# Sequence changes in a minibinder against 3,4-dihydroxy-2-butanone 4-phosphate synthase

Target, 3,4-dihydroxy-2-butanone 4-phosphate synthase from Bordetella pertussis: MSNVVPTPVFPLFAQPFATRLERALQHLRIGRPVILMDDFDRENEADLIVAADKLTVPVMAQLIRDGSGIVCLCLPGETLDRLELPPMVDSNRSRYSTAFTVSIEAREGVTTGVSAVDRVTTIRAAIAPGARSGDVVSPGHVFPLRAQPGGVLTRRGHTEGSVDLAALAGLRPAGVLCELMNADGTMMRGASLERYAAKEGLVALAIDELAAHLQARGATGAPAELAVAA

Starting binder: MNEKEMILYILLIKFFYQRAKKLKIKKIDDKFRKESRKKAREIARKFLGSDDVEVIEKIINMAEEMAEDFLEAVGENSSY

The two are predicted to dock like this:
Amino acid sequence: MSNVVPTPVFPLFAQPFATRLERALQHLRIGRPVILMDDFDRENEADLIVAADKLTVPVMAQLIRDGSGIVCLCLPGETLDRLELPPMVDSNRSRYSTAFTVSIEAREGVTTGVSAVDRVTTIRAAIAPGARSGDVVSPGHVFPLRAQPGGVLTRRGHTEGSVDLAALAGLRPAGVLCELMNADGTMMRGASLERYAAKEGLVALAIDELAAHLQARGATGAPAELAVAA
Amino acid sequence: MNEKEMILYILLIKFFYQRAKKLKIKKIDDKFRKESRKKAREIARKFLGSDDVEVIEKIINMAEEMAEDFLEAVGENSSY
Repeated sequence: MSNVVPTPVFPLFAQPFATRLERALQHLRIGRPVILMDDFDRENEADLIVAADKLTVPVMAQLIRDGSGIVCLCLPGETLDRLELPPMVDSNRSRYSTAFTVSIEAREGVTTGVSAVDRVTTIRAAIAPGARSGDVVSPGHVFPLRAQPGGVLTRRGHTEGSVDLAALAGLRPAGVLCELMNADGTMMRGASLERYAAKEGLVALAIDELAAHLQARGATGAPAELAVAA
Repeated sequence: MNEKEMILYILLIKFFYQRAKKLKIKKIDDKFRKESRKKAREIARKFLGSDDVEVIEKIINMAEEMAEDFLEAVGENSSY
């Protein structure tokens, strides 16, 4: 018998995980964003995640309007290596720190690089089949992040979570994310996050429950389009 | 740039952007810049644990410029 006080149920997590995961994957497949949090704590930062394959200008405008301004492109290391994007730091030995590369801009088809249209153009150039280092320049207004091999099972980060979710949706393993922020510059959490999610019709997942799900499946990077069969 | 400096760079972008939003600044002016940089220097010194003026000023310049670009994008985005 546990004397431990149960963690308060945050309304975003009231539905069973299987239901929320199915809805999240369906949204990602059609270019709708989902909310990703570290765990069930209302005080955690919330990221808005969209699959890079399905990114649209209106969704990027939403990220720009409702986020911290820093839009990240989360990619597997091999994709970043083909683009020849070096780490932003001289040495990154910690697997627990965020693995920024140099920022990027599309070489062609952008003006200032910072508008919703230009950031979508940049991301599309970076993830295009056959993309090469010459297709982007540095610095820019999109911030690539290197996902650890093994995904959330190796590192419990939003970078890995977004890549894993895109893969589970049957899409390229590439996520786009931005931290949610209120209009007054405070970070979106608790009640304001709940109101935003209800207004925008968003589902939330926690990284810890995604990791538990992948652990139970025995996943080792396999595509996850079958996860929606529920 | 080392790992601490990269983290500081990202932190300061957020600082400038969030502060501008809090103060309802749509375009950075000289008053905002002077007051915000004073606070940014305090953050940088505390975070790095040092007072390397050249490094701190370089990171602050980069972060403020990026935040300025983001504020401009929000203005353009509002017409959507």

All structures and binding effects below were computed, and none was measured.

Mutant 1 made the binder changes K14A, Q18Y, K22R and D69S. In helix 1, K14 had formed a salt bridge with target E179, Q18 had hydrogen-bonded to the target G185 backbone, and K22 had grazed target D184. D69, in helix 3, had hydrogen-bonded to target H141. Predicted affinity fell sharply. No reliable complex emerged, possibly because three polar links were removed at once.

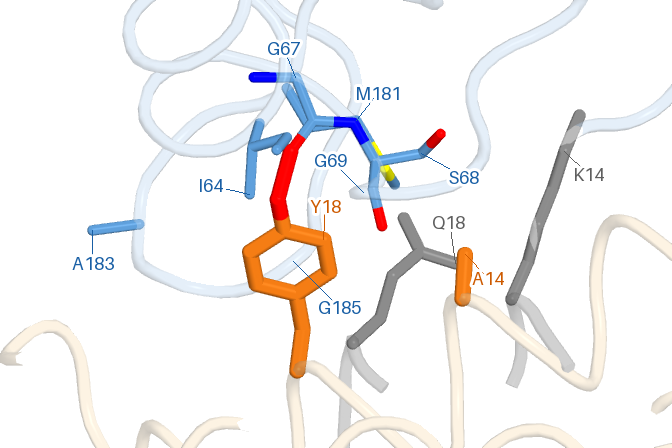
Binder changes Q18Y and K14A near target M181 and G185, with old side chains in gray, new ones in orange and target residues in blue. The close-ups each come from a single predicted structure, whose polar contacts are dashed; the text goes by what most predictions agree on, which may be fewer bonds.

Mutant 2 combined Y9W, Y17H and M66V in the starting binder. Y9 had rested on target M88, Y17 on target S68, G69 and M181, and M66 on target H141 and F143. A large fall in predicted affinity followed. The binder could not be placed with confidence, which left the responsible change unclear.

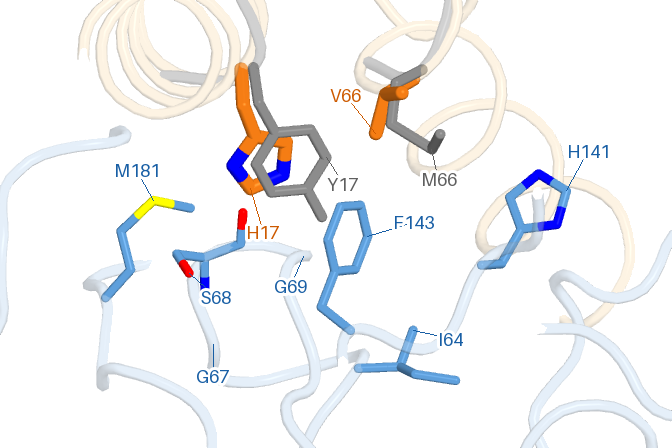
Y17H and M66V laid onto the earlier pose, near target S68, M181, H141 and F143.

Mutant 3 carried M6L, A73M and V74L. Binder M6 had touched target M88, V89 and F100, while A73 had met target V114 and V74 had brushed target I64. Predicted affinity fell far below that of the start. L6 kept the same partners and M73 added target I64 and S115, but L74 lost contact and binder Q18 lost its hydrogen bond. Extra bulk on helix 3 may have disturbed the fit.

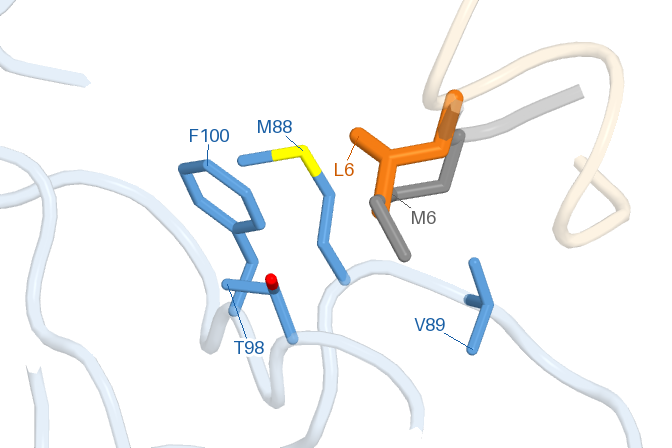
M6L beside target M88, V89 and F100.

Mutant 4 introduced E3L, K14N, Q18M and A73N. Binder E3 had hydrogen-bonded to target S97, K14 and Q18 had held target E179 and G185, and A73 had touched target V114. The fall in predicted affinity was steep. No dependable pose was found, perhaps because helix 1 had given up three polar attachments.

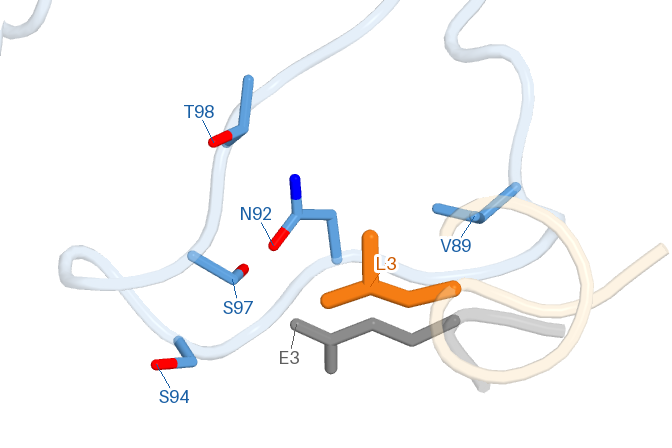
E3L laid onto the earlier pose, near target S94, S97 and T98.

Mutant 5 comprised N2T, L11K, K21R and N77E. Binder N2 had skimmed target V89, L11 had made no stable contact, K21 had lain against target M181, and N77 had lightly touched target A61, I64 and A116. Predicted affinity rose, making this the best design so far, and all four changes were kept. R21 extended to target A183. E77 settled against its three neighbours and hydrogen-bonded to the target A116 backbone. T2 and K11 made little or no contact, so the longer side chains at 21 and 77 were the likelier contributors.

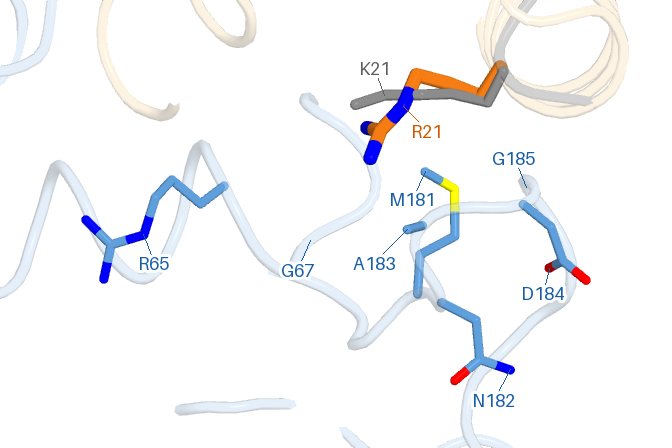
K21R beside target M181, N182 and A183.

Mutant 6 applied R21K, D69A, A73Y and E77M to mutant 5. Binder R21 had contacted target M181 and A183, A73 had met target V114, and D69 and E77 had hydrogen-bonded to target H141 and A116. Predicted affinity fell heavily. K21 retained only A183, and both hydrogen bonds disappeared. Y73 formed its own bond to the target A116 backbone, which apparently did not compensate.

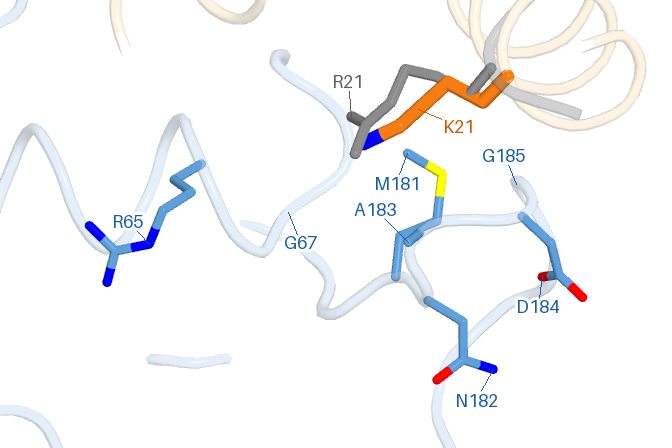
R21K beside target M181 and A183.

Mutant 7 contained M1Q, E3Q, R21M and M66F. Binder M1 had touched target M88, E3 had bonded to target S97, R21 had lain on target M181 and A183, and M66 had met target H141 and F143. Relative to mutant 5, predicted affinity fell by a wide margin. The binding pose was too uncertain to suggest a cause.

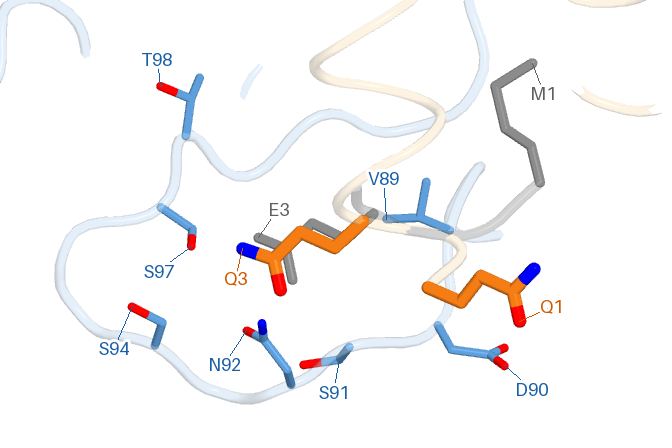
E3Q and M1Q laid onto the earlier pose, near target V89, D90 and S97.

Mutant 8 shortened three binder side chains through Q18S, R21N and M66V. Q18 and R21 had engaged the target loop spanning M181 to G185, and M66 had contacted target H141 and F143. The result was a large fall in predicted affinity. S18 lacked the G185 hydrogen bond, while N21 and V66 only grazed target A183 and F143, respectively. These side chains probably had too little reach.

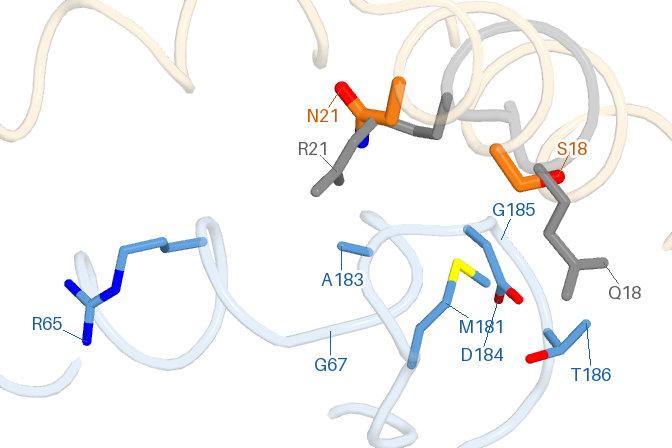
Q18S and R21N near target M181, A183 and G185.

Mutant 9 joined E3L, Y17R, Q18M and R21E. Binder E3 had bonded to target S97, and the other three residues had all touched target M181, with Q18 also bonding to target G185. Predicted affinity fell substantially. No credible pose remained. Glutamate at 21 may have been poorly suited to a site bordered by backbone carbonyls and target D184.

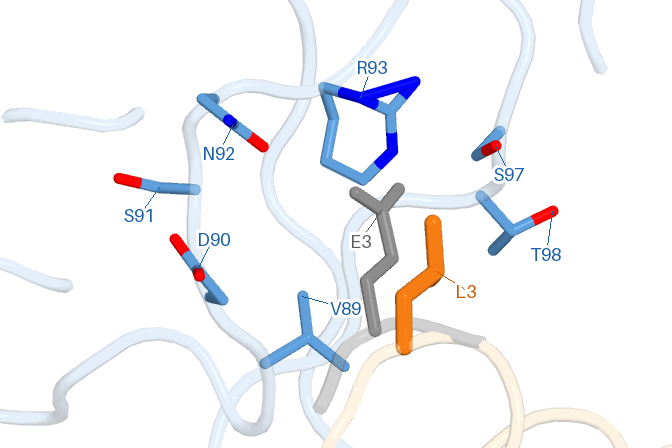
E3L near target D90, S97 and T98.

Mutant 10 consisted of E3N, I10V and Y17M. Binder E3 had bonded to target S97, I10 had sat against target I70, F100 and F143, and Y17 had touched target S68 and M181. Predicted affinity rose above that of mutant 5, and this became the best design so far, with all three changes retained. N3 hydrogen-bonded to the backbone of target T98 and F100, and the binder backbone at 3 and 4 bonded to target D90. V10 kept its predecessor's partners, whereas M17 made only light contact. The short amide of N3, able to donate and accept hydrogen bonds, plausibly secured the start of helix 1, although it was not tested alone.

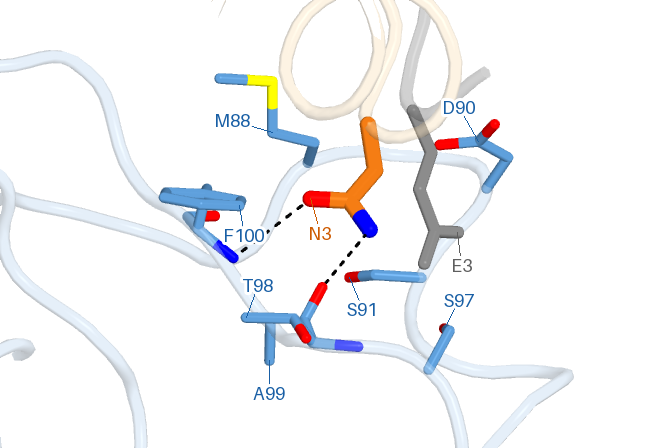
E3N among target M88, D90, T98 and F100.

Mutant 11 added E65K, F70I and Y80Q to mutant 10. Binder F70 had contacted target G69, I70, V114 and R119, while E65 and Y80 had no lasting partners. Predicted affinity was essentially unchanged, and the changes were not kept. The new isoleucine touched only target G69, but binder M66 regained target F143, perhaps offsetting the loss.

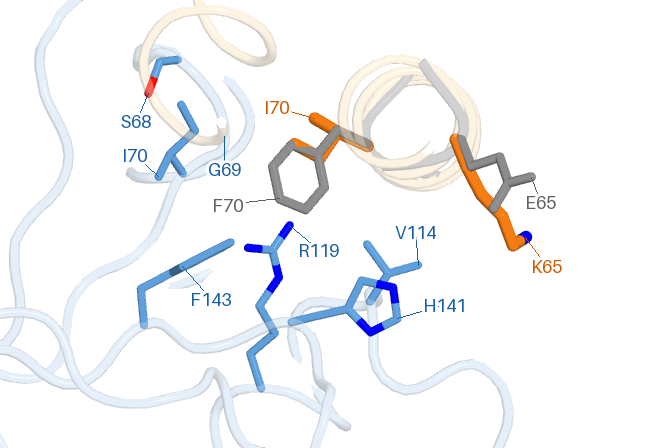
F70I and E65K, with target G69, I70, V114 and R119.

Mutant 12 paired F70I with L8A and S36W. Binder F70 had the same four partners, and neither L8 nor S36, in helix 2, had engaged the target consistently. Predicted affinity held about level, so mutant 10 was retained. The isoleucine again met only target G69, and binder M66 again reached target F143. Together with mutant 11, this suggested that the ring at 70 was dispensable.

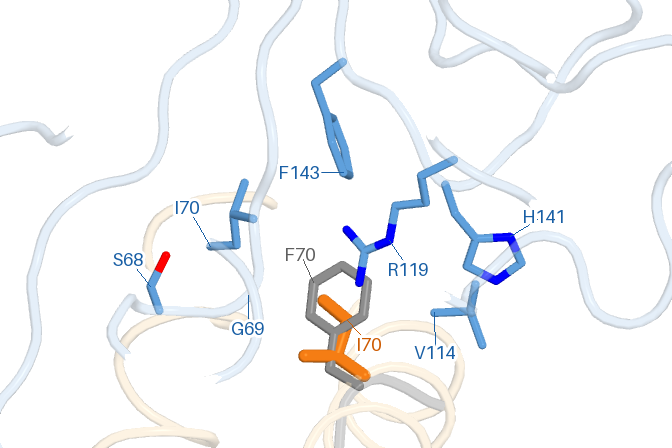
F70I near target G69, I70, V114 and F143.

Mutant 13 involved I13V, Q18H and V74L. Binder I13 had touched target I70, V74 had touched target I64, and Q18 had lain along target M181 and M187 while bonding to G185. Predicted affinity fell. V13 kept its partner and L74 moved to target R65. H18 preserved the hydrogen bond but left both methionines, and binder R21 lost a bond to the target M181 backbone. A looser fit against this loop may have been responsible.

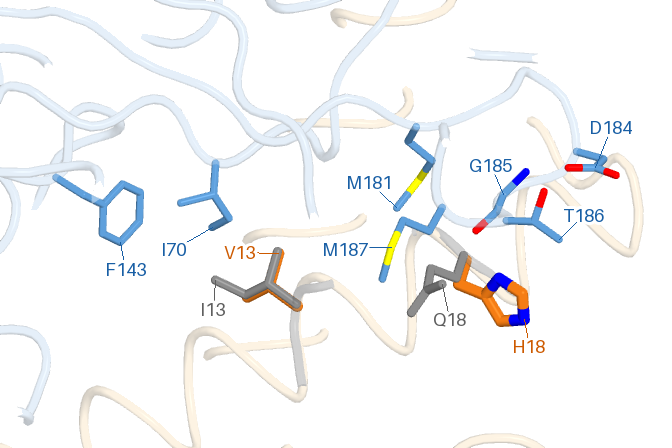
Q18H and I13V near target I70, M181, G185 and M187.

Mutant 14 brought together Q18R, R21K and D69A. In mutant 10, binder R21 had hydrogen-bonded to the backbone of target R65, G67, M181 and N182, while Q18 and D69 had bonded to target G185 and H141. A fall in predicted affinity resulted. R18 traded its hydrogen bond for a salt bridge with target E179, and A69 lost H141. K21 kept only the G67 bond, probably because one amino group could not span as many carbonyls as arginine's guanidinium.

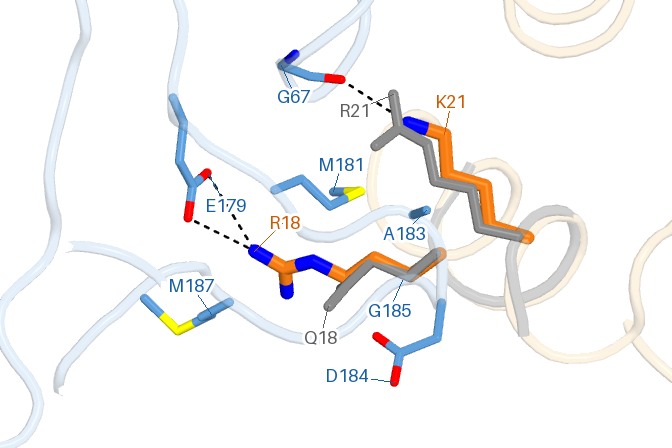
R21K and Q18R near target G67, E179, M181 and G185.

Mutant 15 carried N3Q, V10P, R21H and E77K. Binder N3, R21 and E77 had each hydrogen-bonded to target backbone, and V10 had sat against target I70, F100 and F143. Predicted affinity fell sharply. The binder shifted, Q3 and K77 lost stable contact, H21 touched only target M181, and P10 merely brushed target I70. Proline may also have distorted helix 1.

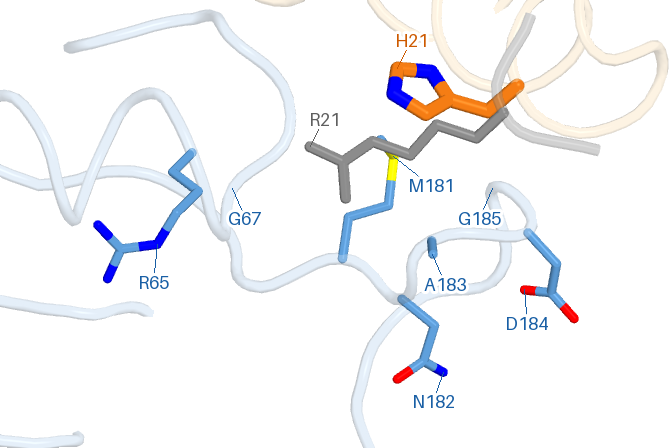
R21H near target R65, G67, M181 and N182.

The best design overall was mutant 10, which had higher predicted affinity than the start and a confidently modelled interface. It carried N2T, E3N, I10V, L11K, Y17M, K21R and N77E.

Final binder: MTNKEMILYVKLIKFFMQRARKLKIKKIDDKFRKESRKKAREIARKFLGSDDVEVIEKIINMAEEMAEDFLEAVGEESSY

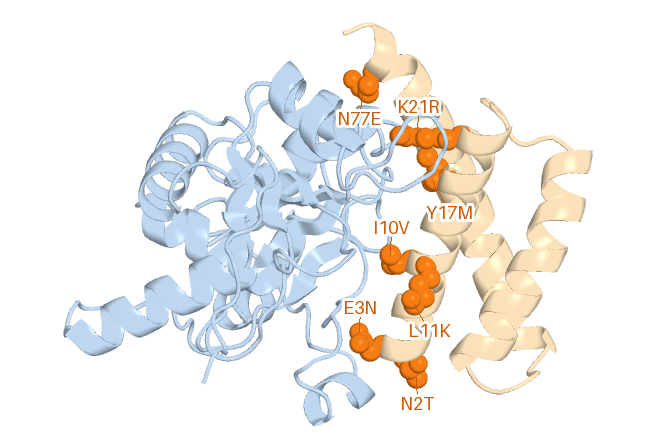
The final complex, with the target in pale blue, the binder in pale orange and side chains that differ from the start as orange spheres.

The predictions favored a nonpolar core flanked by hydrogen bonds, many to the target's backbone, although no change was tested singly. Binder M6, I7, Y9, V10 and I13 covered the hydrophobic patch of target M88, I70, F100 and F143. Around this core, the preferred residues were a short amide at 3 for target T98 and F100, lysine at 14 for target E179, glutamine at 18 for target G185, and arginine at 21 for a cluster of backbone carbonyls. On helix 3, the predictions favored aspartate at 69 for target H141 and glutamate at 77 for target A116, alongside methionine at 66 and small side chains at 73 and 74. Position 70 accepted phenylalanine or isoleucine. Predicted affinity fell in every mutant that replaced K14, Q18, R21, M66 or D69, enlarged residue 73 or 74, or placed proline in helix 1, so the predictions weighed against those changes.